# Mutating an antibody Fv against a PilZ domain protein

The target is a PilZ domain-containing protein, and the sequence used here may be just one domain of it. The site combines a lysine-bearing loop near the N-terminus with neighbouring strands and loops that present hydrophobic patches bordered by arginines.

Target sequence: MAAPKKRETRKSMKQPAWITLEGGFAVRHCLVQDISTAGAKLTLQDAAALPATIRLAFARDARTGRLCQVVWRRGASVGVKFIGK

Starting Fv: VH: EVQLVQSGAEVKKPGESLRISCKGSGYTFTLYFIEWVRQMPGKGLEWMGDIYPDLGVITYSPSFQGHVTISADKSISTAYLQWSSLKASDTAMYYCARNLNESNTTPAYWGQGTLVTVSS VL: DIVMTQTPLSLPVTPGEPASISCKSSQSLYFEYLGVNRLTWYLQKPGQSPQLLIYWASNRASGVPDRFSGSGSGTDFTLKISRVEAEDVGVYYCQNKLYNPKTFGQGTKLEIK

Co-folded model of the target and the binder:
């Protein structure tokens, strides 16, 4: 098992964002609590229903969203890492 | 049509509790931040914290963490700022503000302010 | 905490003359996921609530006269008034809107000479 990688320093922010699911038909509203170059912490309702791969956008017209992988879930919070465009 | 109406001026003594309010109208209250800003007499603006009512997410400035409570009642579109025990140094004008739109968190709509005077 | 440093703190200006206010942040305010600098300018006229002037460093808010302009990126920002009018008297604040706490600059008091 590899040693844990040192985490980047994350700065607290609160940014409304949108999660696109299932080919773009389902859009979920969330807050980005903090973000780094590697990933983000999100808060949303029904976090447990979120699929393992999502697209996270910072504008409602979310063509500019980033592909993310869900790496952990805890209550209403979800950790994601960026895996593409 | 977006309006933020704050509760009236307060005159208090040290050690008393206080809750002031900020009622939002003309928009969907839960989908926007309400933030609180303090201005001590003759001084500048200080960011105290905010709340996102839909998710109940609250952030405090470290300078105010543990000294005030931010909350909201979604059923009446109202945010609150509360002290359990006021100090003379809490004498200030308090503003609430709502962000410009759902994705732009810039405070664009401001309440009229609530003057709180705490004197012995 | 991001420290916001405004200069000057006091700015006496002759009516009709330009004015310039500097705001420097201790960290970059660039938000790459929207391609904007999260720096805000306000004016607080005497006895009034703050009013939004400029958002995202350079965007004028609705109803703000075009004699107001904002510029800069990263850590260095400037508010300019091309011709100061009597109604521009008040205190100007910059604010970090990227990271918590969303700190303000100290304010710049603009006065007519």
């Amino acid at each position: 098992m590899a040693a844990p990688k040192k985490r980047e320093t994350r700065k607290s922010m609160k940014q409304p964002a949108w999660i696109t699911l299932e080919g773009g038909f389902a859009v979920r509203h969330c807050l980005v609590q903090d973000i780094s170059t590697a990933g983000a912490k999100l808060t949303l309702q029904d976090a447990a229903a979120l699929p393992a791969t999502i697209r996270l956008a910072f504008a409602r017209d979310a063509r500019t969203g980033r592909l993310c992988q869900v790496v952990w879930r805890r209550g209403a919070s979800v950790g994601v890492k960026f895996i593409g465009k | 049509e977006v309006q933020l109406v704050q509760s009236g001026a307060e005159v208090k003594k040290p050690g008393e509790s206080l809750r002031i309010s900020c009622k939002g109208s003309g928009y969907t209250f839960t989908l926007y931040f309400i933030e609180w800003v303090r201005q001590m007499p003759g001084k500048g603006l200080e960011w105290m914290g905010d709340i996102y009512p839909d998710l109940g997410v609250i952030t405090y400035s470290p300078s105010f963490q543990g000294h005030v409570t931010i909350s909201a009642d979604k059923s009446i579109s109202t945010a609150y700022l509360q002290w359990s025990s006021l100090k003379a140094s809490d004498t200030a004008m308090y503003y609430c503000a709502r962000n410009l739109n759902e994705s732009n968190t810039t405070p664009a709509y401001w309440g009229q302010g609530t003057l709180v005077t705490v004197s012995s | 905490d991001i420290v916001m440093t405004q200069t000057p703190l006091s700015l006496p200006v002759t009516p009709g003359e330009p004015a310039s206010i500097s705001c420097k942040s201790s960290q970059s305010l660039y938000f790459e996921y929207l391609g904007v600098n999260r720096l805000t300018w306000y004016l607080q006229k005497p006895g009034q609530s703050p009013q939004l002037l400029i958002y995202w460093a350079s965007n004028r808010a609705s109803g703000v006269p075009d004699r107001f302009s904002g510029s800069g990126s990263g850590t260095d920002f400037t508010l300019k008034i091309s011709r100061v009018e009597a109604e521009d008297v008040g205190v100007y604040y910059c604010q970090n809107k990227l990271y918590n706490p969303k700190t303000f600059g100290q304010g710049t008091k603009l006065e007519i000479k």

Binder residues carry H: for the heavy chain or L: for the light chain, and target residues have no prefix. Numbering is sequential along each chain and follows no antibody scheme. All structures here are predicted, and every outcome is computed from their interfaces rather than measured. Each variant is compared with the parent sequence, the best design up to that point.

## L:K102->Y

Binding to the target under L:K102->Y is predicted to improve. The original lysine in CDR-L3 only grazes K14, bringing like charges together. The tyrosine hydrogen-bonds to the K14 backbone, and K14 gains a salt bridge with H:D50 and a hydrogen bond with L:N100. Removing the positive charge probably lets K14 settle between the chains. This variant becomes the parent sequence.

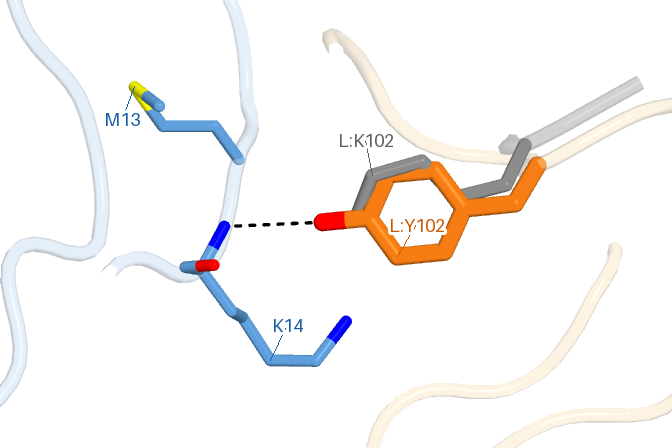
L:K102->Y beside M13 and K14, with the old side chain gray, the new one orange and target residues blue. The close-ups each come from a single predicted structure, whose polar contacts are dashed; the text follows the consensus of the predictions, so the two can differ.

## L:Q27->M, L:F31->T and L:L98->K

In the model, L:Q27->M, L:F31->T and L:L98->K render the binder less sticky toward the target. L:F31 lies against M13, Q15 and F58, and threonine keeps none of these contacts. The other two positions are peripheral before and after, although L:N100 loses its hydrogen bonds to S12 and K14. The missing ring is the likeliest cause, but it is not tested alone. The parent sequence stays.

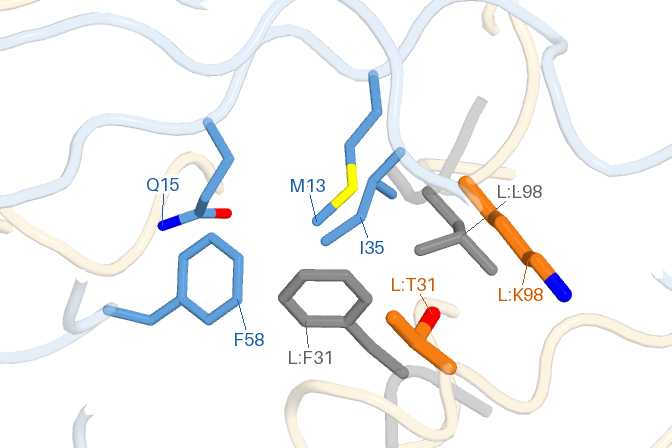
L:F31->T and L:L98->K with M13, Q15, I35 and F58.

## H:F33->R, L:R38->L and L:N100->R

With H:F33->R, L:R38->L and L:N100->R in place, the binder is expected to bind far worse. Arginine at H:33 gives up the ring's contacts with K14, P16 and L31, and leucine cannot make the L:R38 hydrogen bond to Q15. L:R100 reaches the M13 and K14 backbone but lets go of S12. The H:D50 salt bridge also disappears, perhaps because the new arginines put positive charge around K14. None of these is kept.

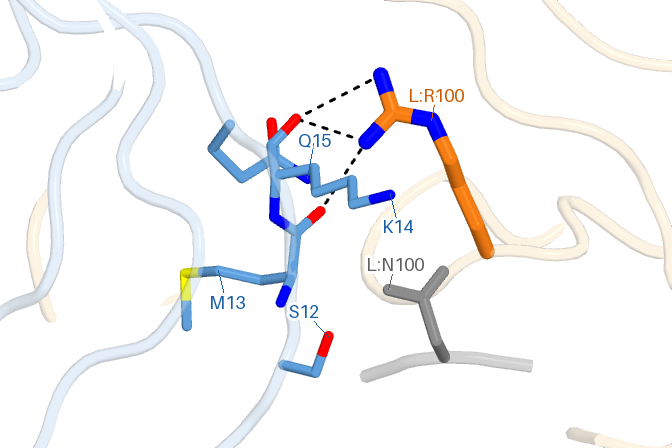
L:N100->R with S12, M13, K14 and Q15.

## H:D50->W, H:Y52->F and L:N100->F

Under H:D50->W, H:Y52->F and L:N100->F, predicted binding is severely impaired. The model cannot place the Fv reliably, so there are no new contacts to read. The mutations remove the carboxylate that pairs with K14, the hydroxyl that serves H29, and the amide beside S12 and K14. Their separate costs are unknown, and the parent sequence is unchanged.

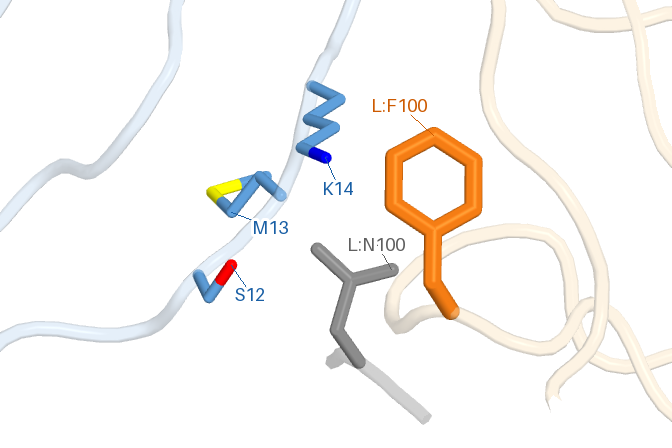
L:N100->F with S12, M13 and K14.

## H:L55->D

H:L55->D renders the binder far less sticky in the prediction. This CDR-H2 leucine rests against T43, L44 and Q45, and with aspartate no dependable binding arrangement emerges. A short, charged side chain presumably covers that surface poorly and is costly to strip of water, especially next to H:D54. The leucine stays.

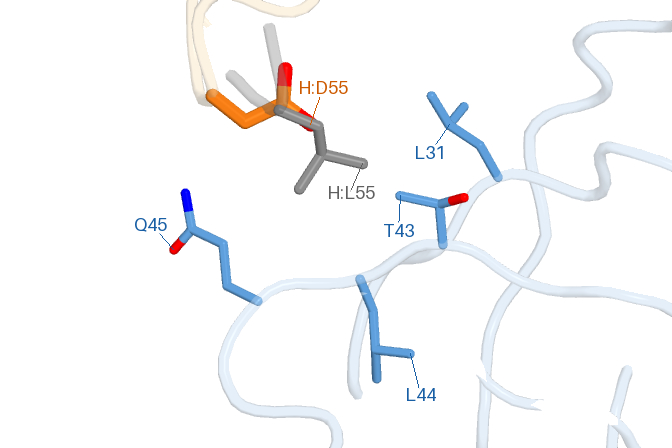
H:L55->D with L31, T43, L44 and Q45.

## H:F33->S, L:Y33->F and L:Y102->E

With H:F33->S, L:Y33->F and L:Y102->E in place, the binder is predicted to bind better. L:E102 replaces a backbone hydrogen bond with a salt bridge to K14, so a position that began positive now complements the lysine. L:F33 loses the hydrogen bond to the S36 backbone but stays against I35 and F58. H:S33 makes no lasting contact, and H:Y52 shifts from H29 toward K14 and P16, apparently filling the vacancy.

The salt bridge is an attractive explanation, though the gain belongs to the combination. All three mutations enter the parent sequence.

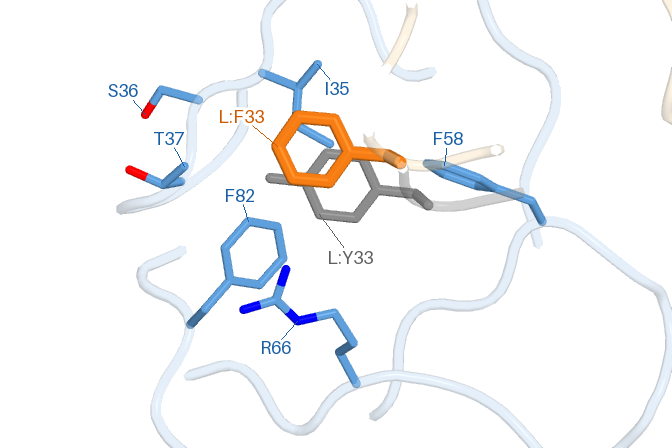
L:Y33->F with I35, S36, T37, F58, R66 and F82.

## H:S33->F, L:Y99->W and L:N100->F

Binding under H:S33->F, L:Y99->W and L:N100->F is computed to improve. The restored H:F33 again covers K14, P16 and L31, and H:Y52 returns to H29. In CDR-L3, the larger L:W99 keeps K11 and M13 and extends to I35. L:F100 gives up side-chain hydrogen bonds but preserves the backbone pairing with S12, while lying along S12, M13 and K14. H:E35 gains a salt bridge to K14.

This seems a good way to hold a lysine, with rings along its aliphatic stem and carboxylates at its tip. L:N100->F was also in an earlier variant that fared badly, so its companions or background evidently matter. This becomes the parent sequence.

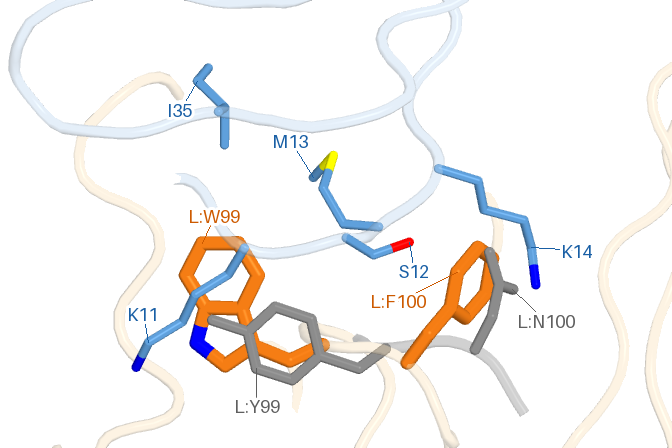
L:N100->F and L:Y99->W with K11, S12, M13, K14 and I35.

## L:L34->E

In the model, L:L34->E makes the binder far less sticky. Glutamate still touches F58, as the CDR-L1 leucine does, so the local contacts hardly explain the size of the drop. A carboxylate is probably a poor neighbour for that hydrophobic ring, and farther away H:E35 loses its salt bridge to K14. The mutation is discarded.

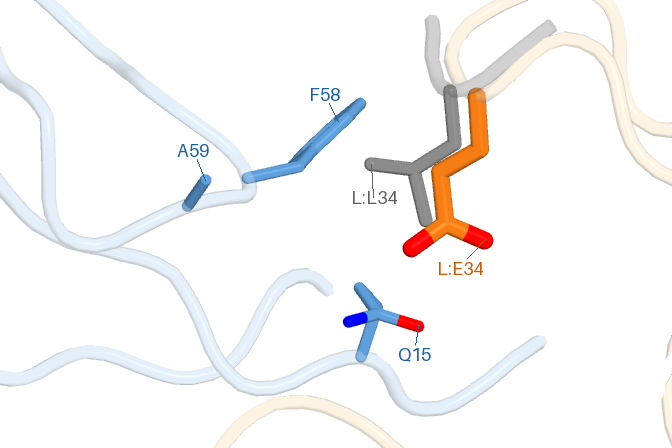
L:L34->E with Q15, F58 and A59.

## L:W99->L

With L:W99->L in place, the binder is expected to bind much worse. Tryptophan spans K11, M13 and I35, whereas leucine reaches only K11. L:F31 also leaves I35, L:Q27 loses its hydrogen bond to K11, and the H:E35 salt bridge goes. Hydrophobicity alone seems insufficient here, and the broad indole probably ties the N-terminal loop to the strand bearing I35. L:W99 is retained.

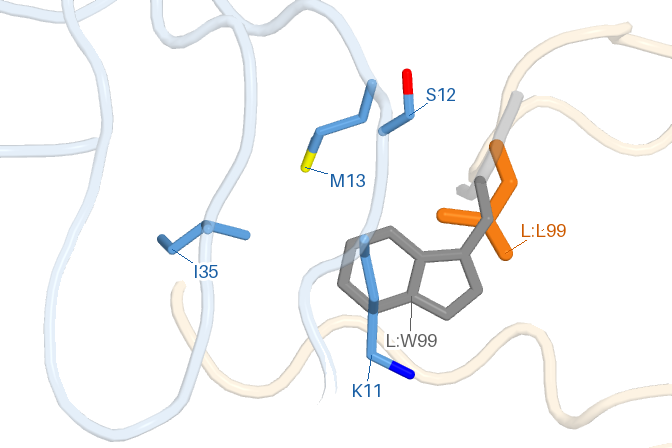
L:W99->L with K11, S12, M13 and I35.

## H:D54->N, L:E32->Y and L:L98->M

Under H:D54->N, L:E32->Y and L:L98->M, predicted binding is impaired. H:D54 makes a backbone hydrogen bond to Q45, while asparagine merely brushes H29 and Q45. Tyrosine gives up the L:E32 salt bridge and scarcely reaches R66. L:98 remains marginal, and L:R38 loses its hydrogen bond to Q15. The lost polar pairings plausibly share the cost, and the parent sequence stands.

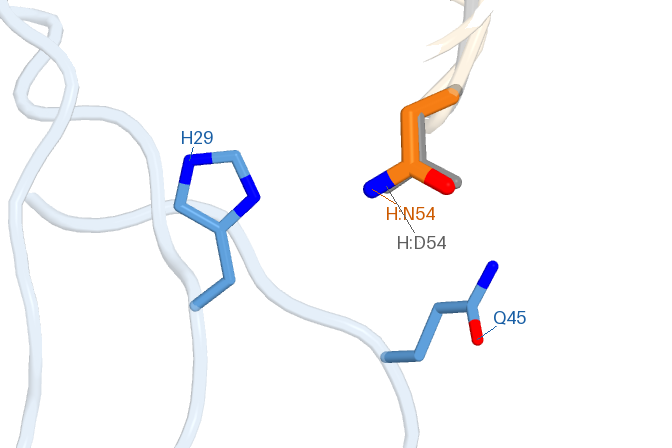
H:D54->N with H29 and Q45.

## H:F33->T, L:F33->W and L:F100->S

Together, H:F33->T, L:F33->W and L:F100->S render the modelled binder less sticky. L:W33 keeps I35, F58, R66 and F82 and adds L56. However, H:T33 makes no lasting contact, and L:S100 holds S12 but leaves M13 and K14. Both rings flanking K14 are gone, along with the H:E35 salt bridge, which could mask any benefit from the tryptophan. The variant is dropped.

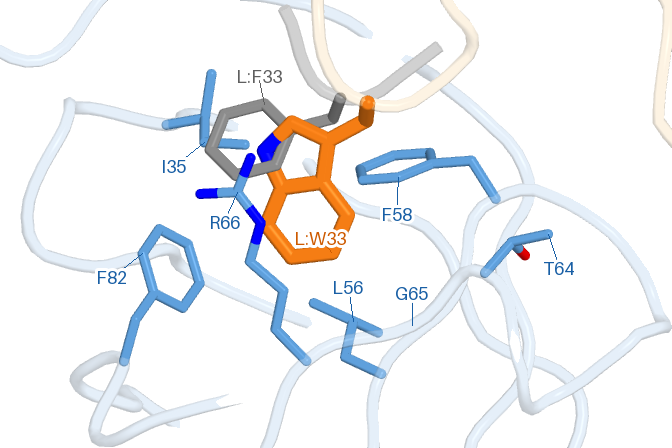
L:F33->W with I35, L56, F58, T64, G65, R66 and F82.

## H:Y52->F

With H:Y52->F in place, the binder is predicted to bind far worse. The ring still lies against H29 and L31, but the hydrogen bond to H29 is lost and H:V57 slips off Q33. Only a hydroxyl has been removed, which suggests that it helps position CDR-H2. The earlier variant with H:S33 improved without that particular bond, so the hydroxyl's value may depend on its surroundings. Tyrosine stays.

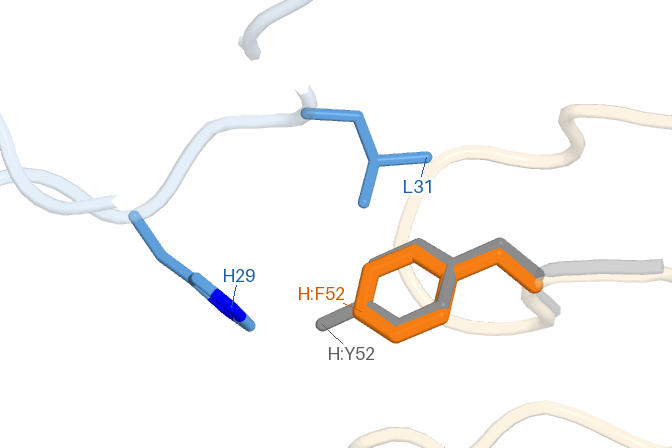
H:Y52->F with H29 and L31.

## H:V57->L, L:W99->F and L:F100->W

Binding under H:V57->L, L:W99->F and L:F100->W is computed to be severely impaired. H:L57 trades L31 and Q33 for T43. L:F99 reaches only K11, and L:W100 keeps the backbone bond to S12 without lying along the loop. K14 loses contacts with H:E35, H:D50 and H:T105. Swapping the CDR-L3 rings preserves composition but apparently spoils the fit, though the heavy-chain mutation may contribute. The parent sequence is kept.

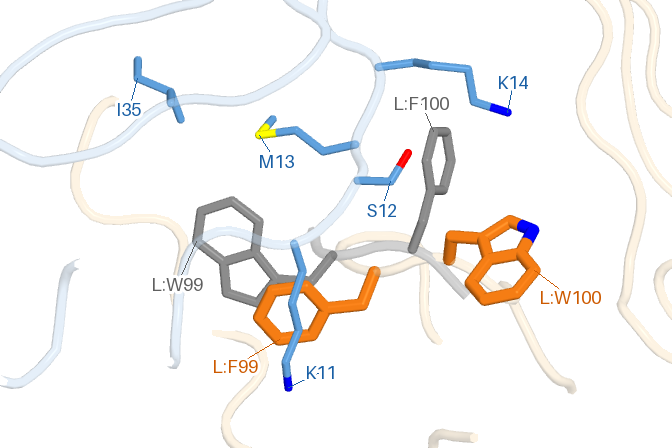
L:W99->F and L:F100->W with K11, S12, M13, K14 and I35.

## L:E32->S, L:W99->Y and L:F100->L

In the prediction, L:E32->S, L:W99->Y and L:F100->L leave the binder far less sticky. Serine abandons the salt bridge to R66, tyrosine retains K11 but misses M13 and I35, and leucine holds S12 and M13 but misses K14. Each replacement is smaller and reaches less of the target, so the losses may well add up. None is carried forward.

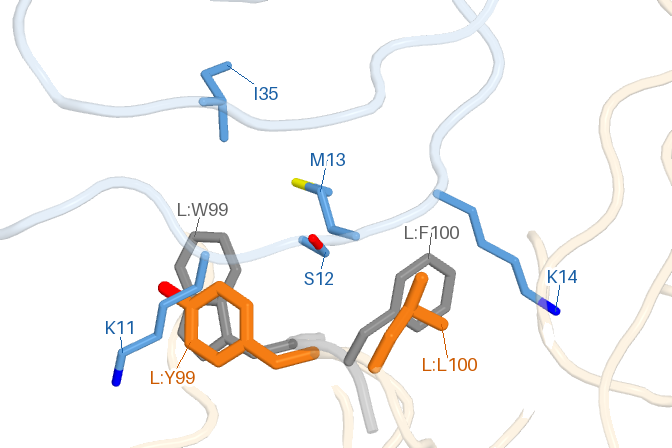
L:F100->L and L:W99->Y with K11, S12, M13, K14 and I35.

## H:E102->I, L:R38->V and L:W99->D

With H:E102->I, L:R38->V and L:W99->D in place, the binder is expected to bind far worse. The model finds no convincing placement for it. The mutations remove the CDR-H3 salt bridge to R60, the arginine's hydrogen bonds to Q15 and the K14 backbone, and the indole over M13 and I35. Losing tryptophan was already costly alone, so this says little about the other two positions. The parent sequence stays.

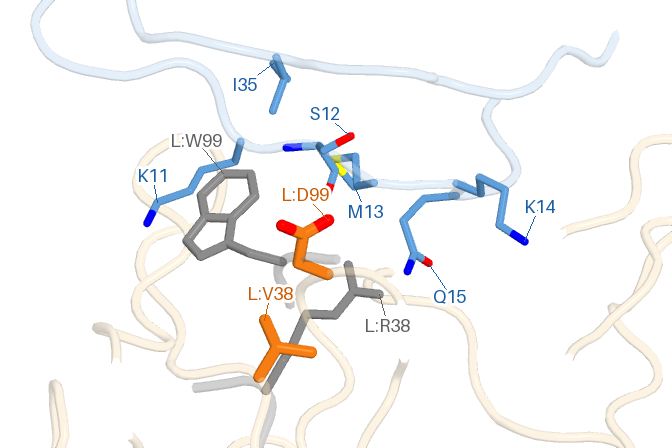
L:W99->D and L:R38->V with K11, S12, M13, K14, Q15 and I35.

## H:D54->Y, H:T105->N and L:K97->S

Under H:D54->Y, H:T105->N and L:K97->S, modelled binding is impaired. Locally the changes look reasonable: H:Y54 contacts H29 and hydrogen-bonds to Q45, H:N105 bonds to the K14 backbone, and L:S97 removes a positive charge near K14. But the threonine's packing against K14 and P16 is lost, as are the H:E35 salt bridge and the contact of the H:Y52 ring with H29. These losses may outweigh the gains, and the variant is set aside.

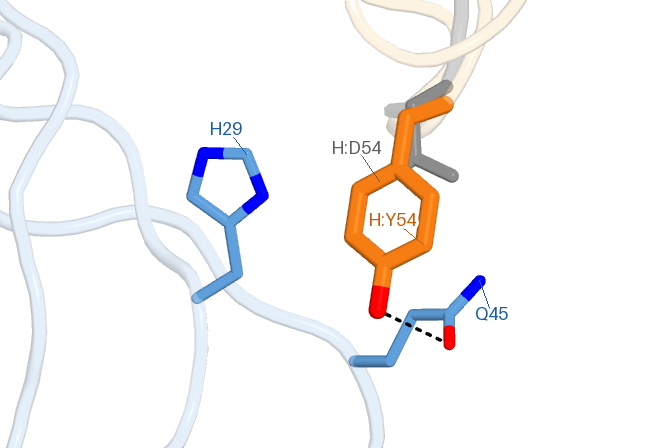
H:D54->Y with H29 and Q45.

## L:F33->Y, L:W99->Y and L:F100->N

L:F33->Y, L:W99->Y and L:F100->N render the binder less sticky in the model. All three restore starting residues. L:Y33 regains its hydrogen bond to the S36 backbone but leaves F82, L:Y99 falls short of I35, and L:N100 hydrogen-bonds to S12 without covering M13 or K14. The H:E35 salt bridge is lost too. As a set, these positions appear to gain more from nonpolar coverage than from extra hydrogen bonds. The parent sequence is retained.

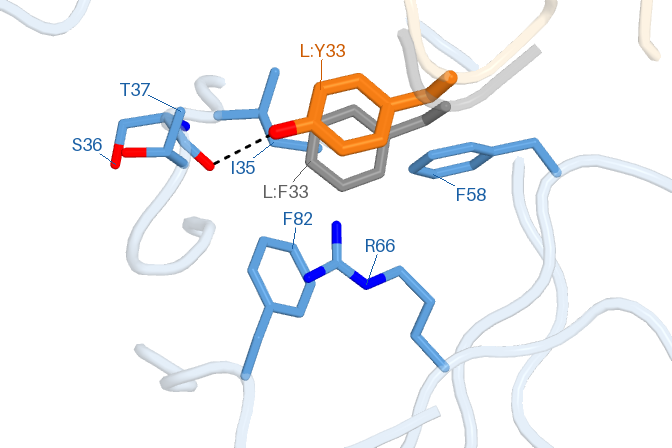
L:F33->Y with I35, S36, T37, F58, R66 and F82.

## The final design and what the target wants

The best design overall is the parent sequence established by H:S33->F, L:Y99->W and L:N100->F. Its net changes from the start are L:Y33->F, L:Y99->W, L:N100->F and L:K102->E. It is predicted to bind far better than the starting Fv, with a confidently modelled interface.

Final sequence: VH: EVQLVQSGAEVKKPGESLRISCKGSGYTFTLYFIEWVRQMPGKGLEWMGDIYPDLGVITYSPSFQGHVTISADKSISTAYLQWSSLKASDTAMYYCARNLNESNTTPAYWGQGTLVTVSS VL: DIVMTQTPLSLPVTPGEPASISCKSSQSLYFEFLGVNRLTWYLQKPGQSPQLLIYWASNRASGVPDRFSGSGSGTDFTLKISRVEAEDVGVYYCQNKLWFPETFGQGTKLEIK

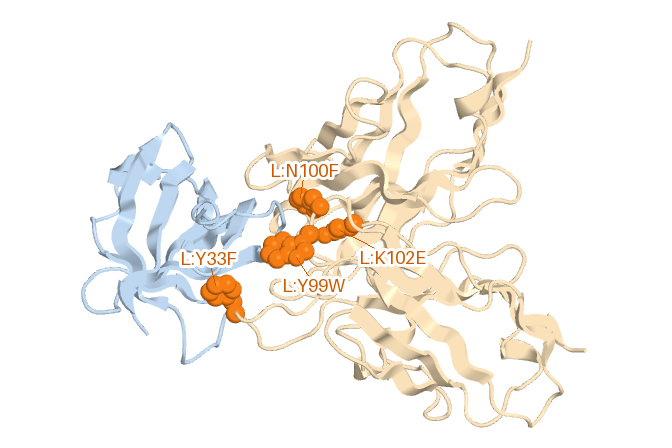
The whole final complex, with the target pale blue, the binder pale orange and side chains that differ from the start as orange spheres.

The predictions favor a binder built around K14, with carboxylates at H:35, H:50 and L:102 for its charge, and H:F33, L:F100 and H:T105 along its stem. Beside it, they favor tryptophan at L:99 to span K11, M13 and I35, with the L:100 backbone paired to S12.

The hydrophobic patch around I35 and F58 suits rings at L:31 and L:33 and leucine at L:34. Across the site, CDR-H2 does best with leucine at H:55 and the hydroxyl-bearing H:Y52 by H29. L:E32 pairs with R66, H:E102 with R60 and L:R38 with Q15, although these were only tested in combinations.

The clearest things to avoid, judged by single mutations, are acids at H:55 or L:34, shrinking L:W99 and removing the H:Y52 hydroxyl. The predictions also argue against adding positive charge around K14, or pursuing new hydrogen bonds at the expense of the packing that surrounds it.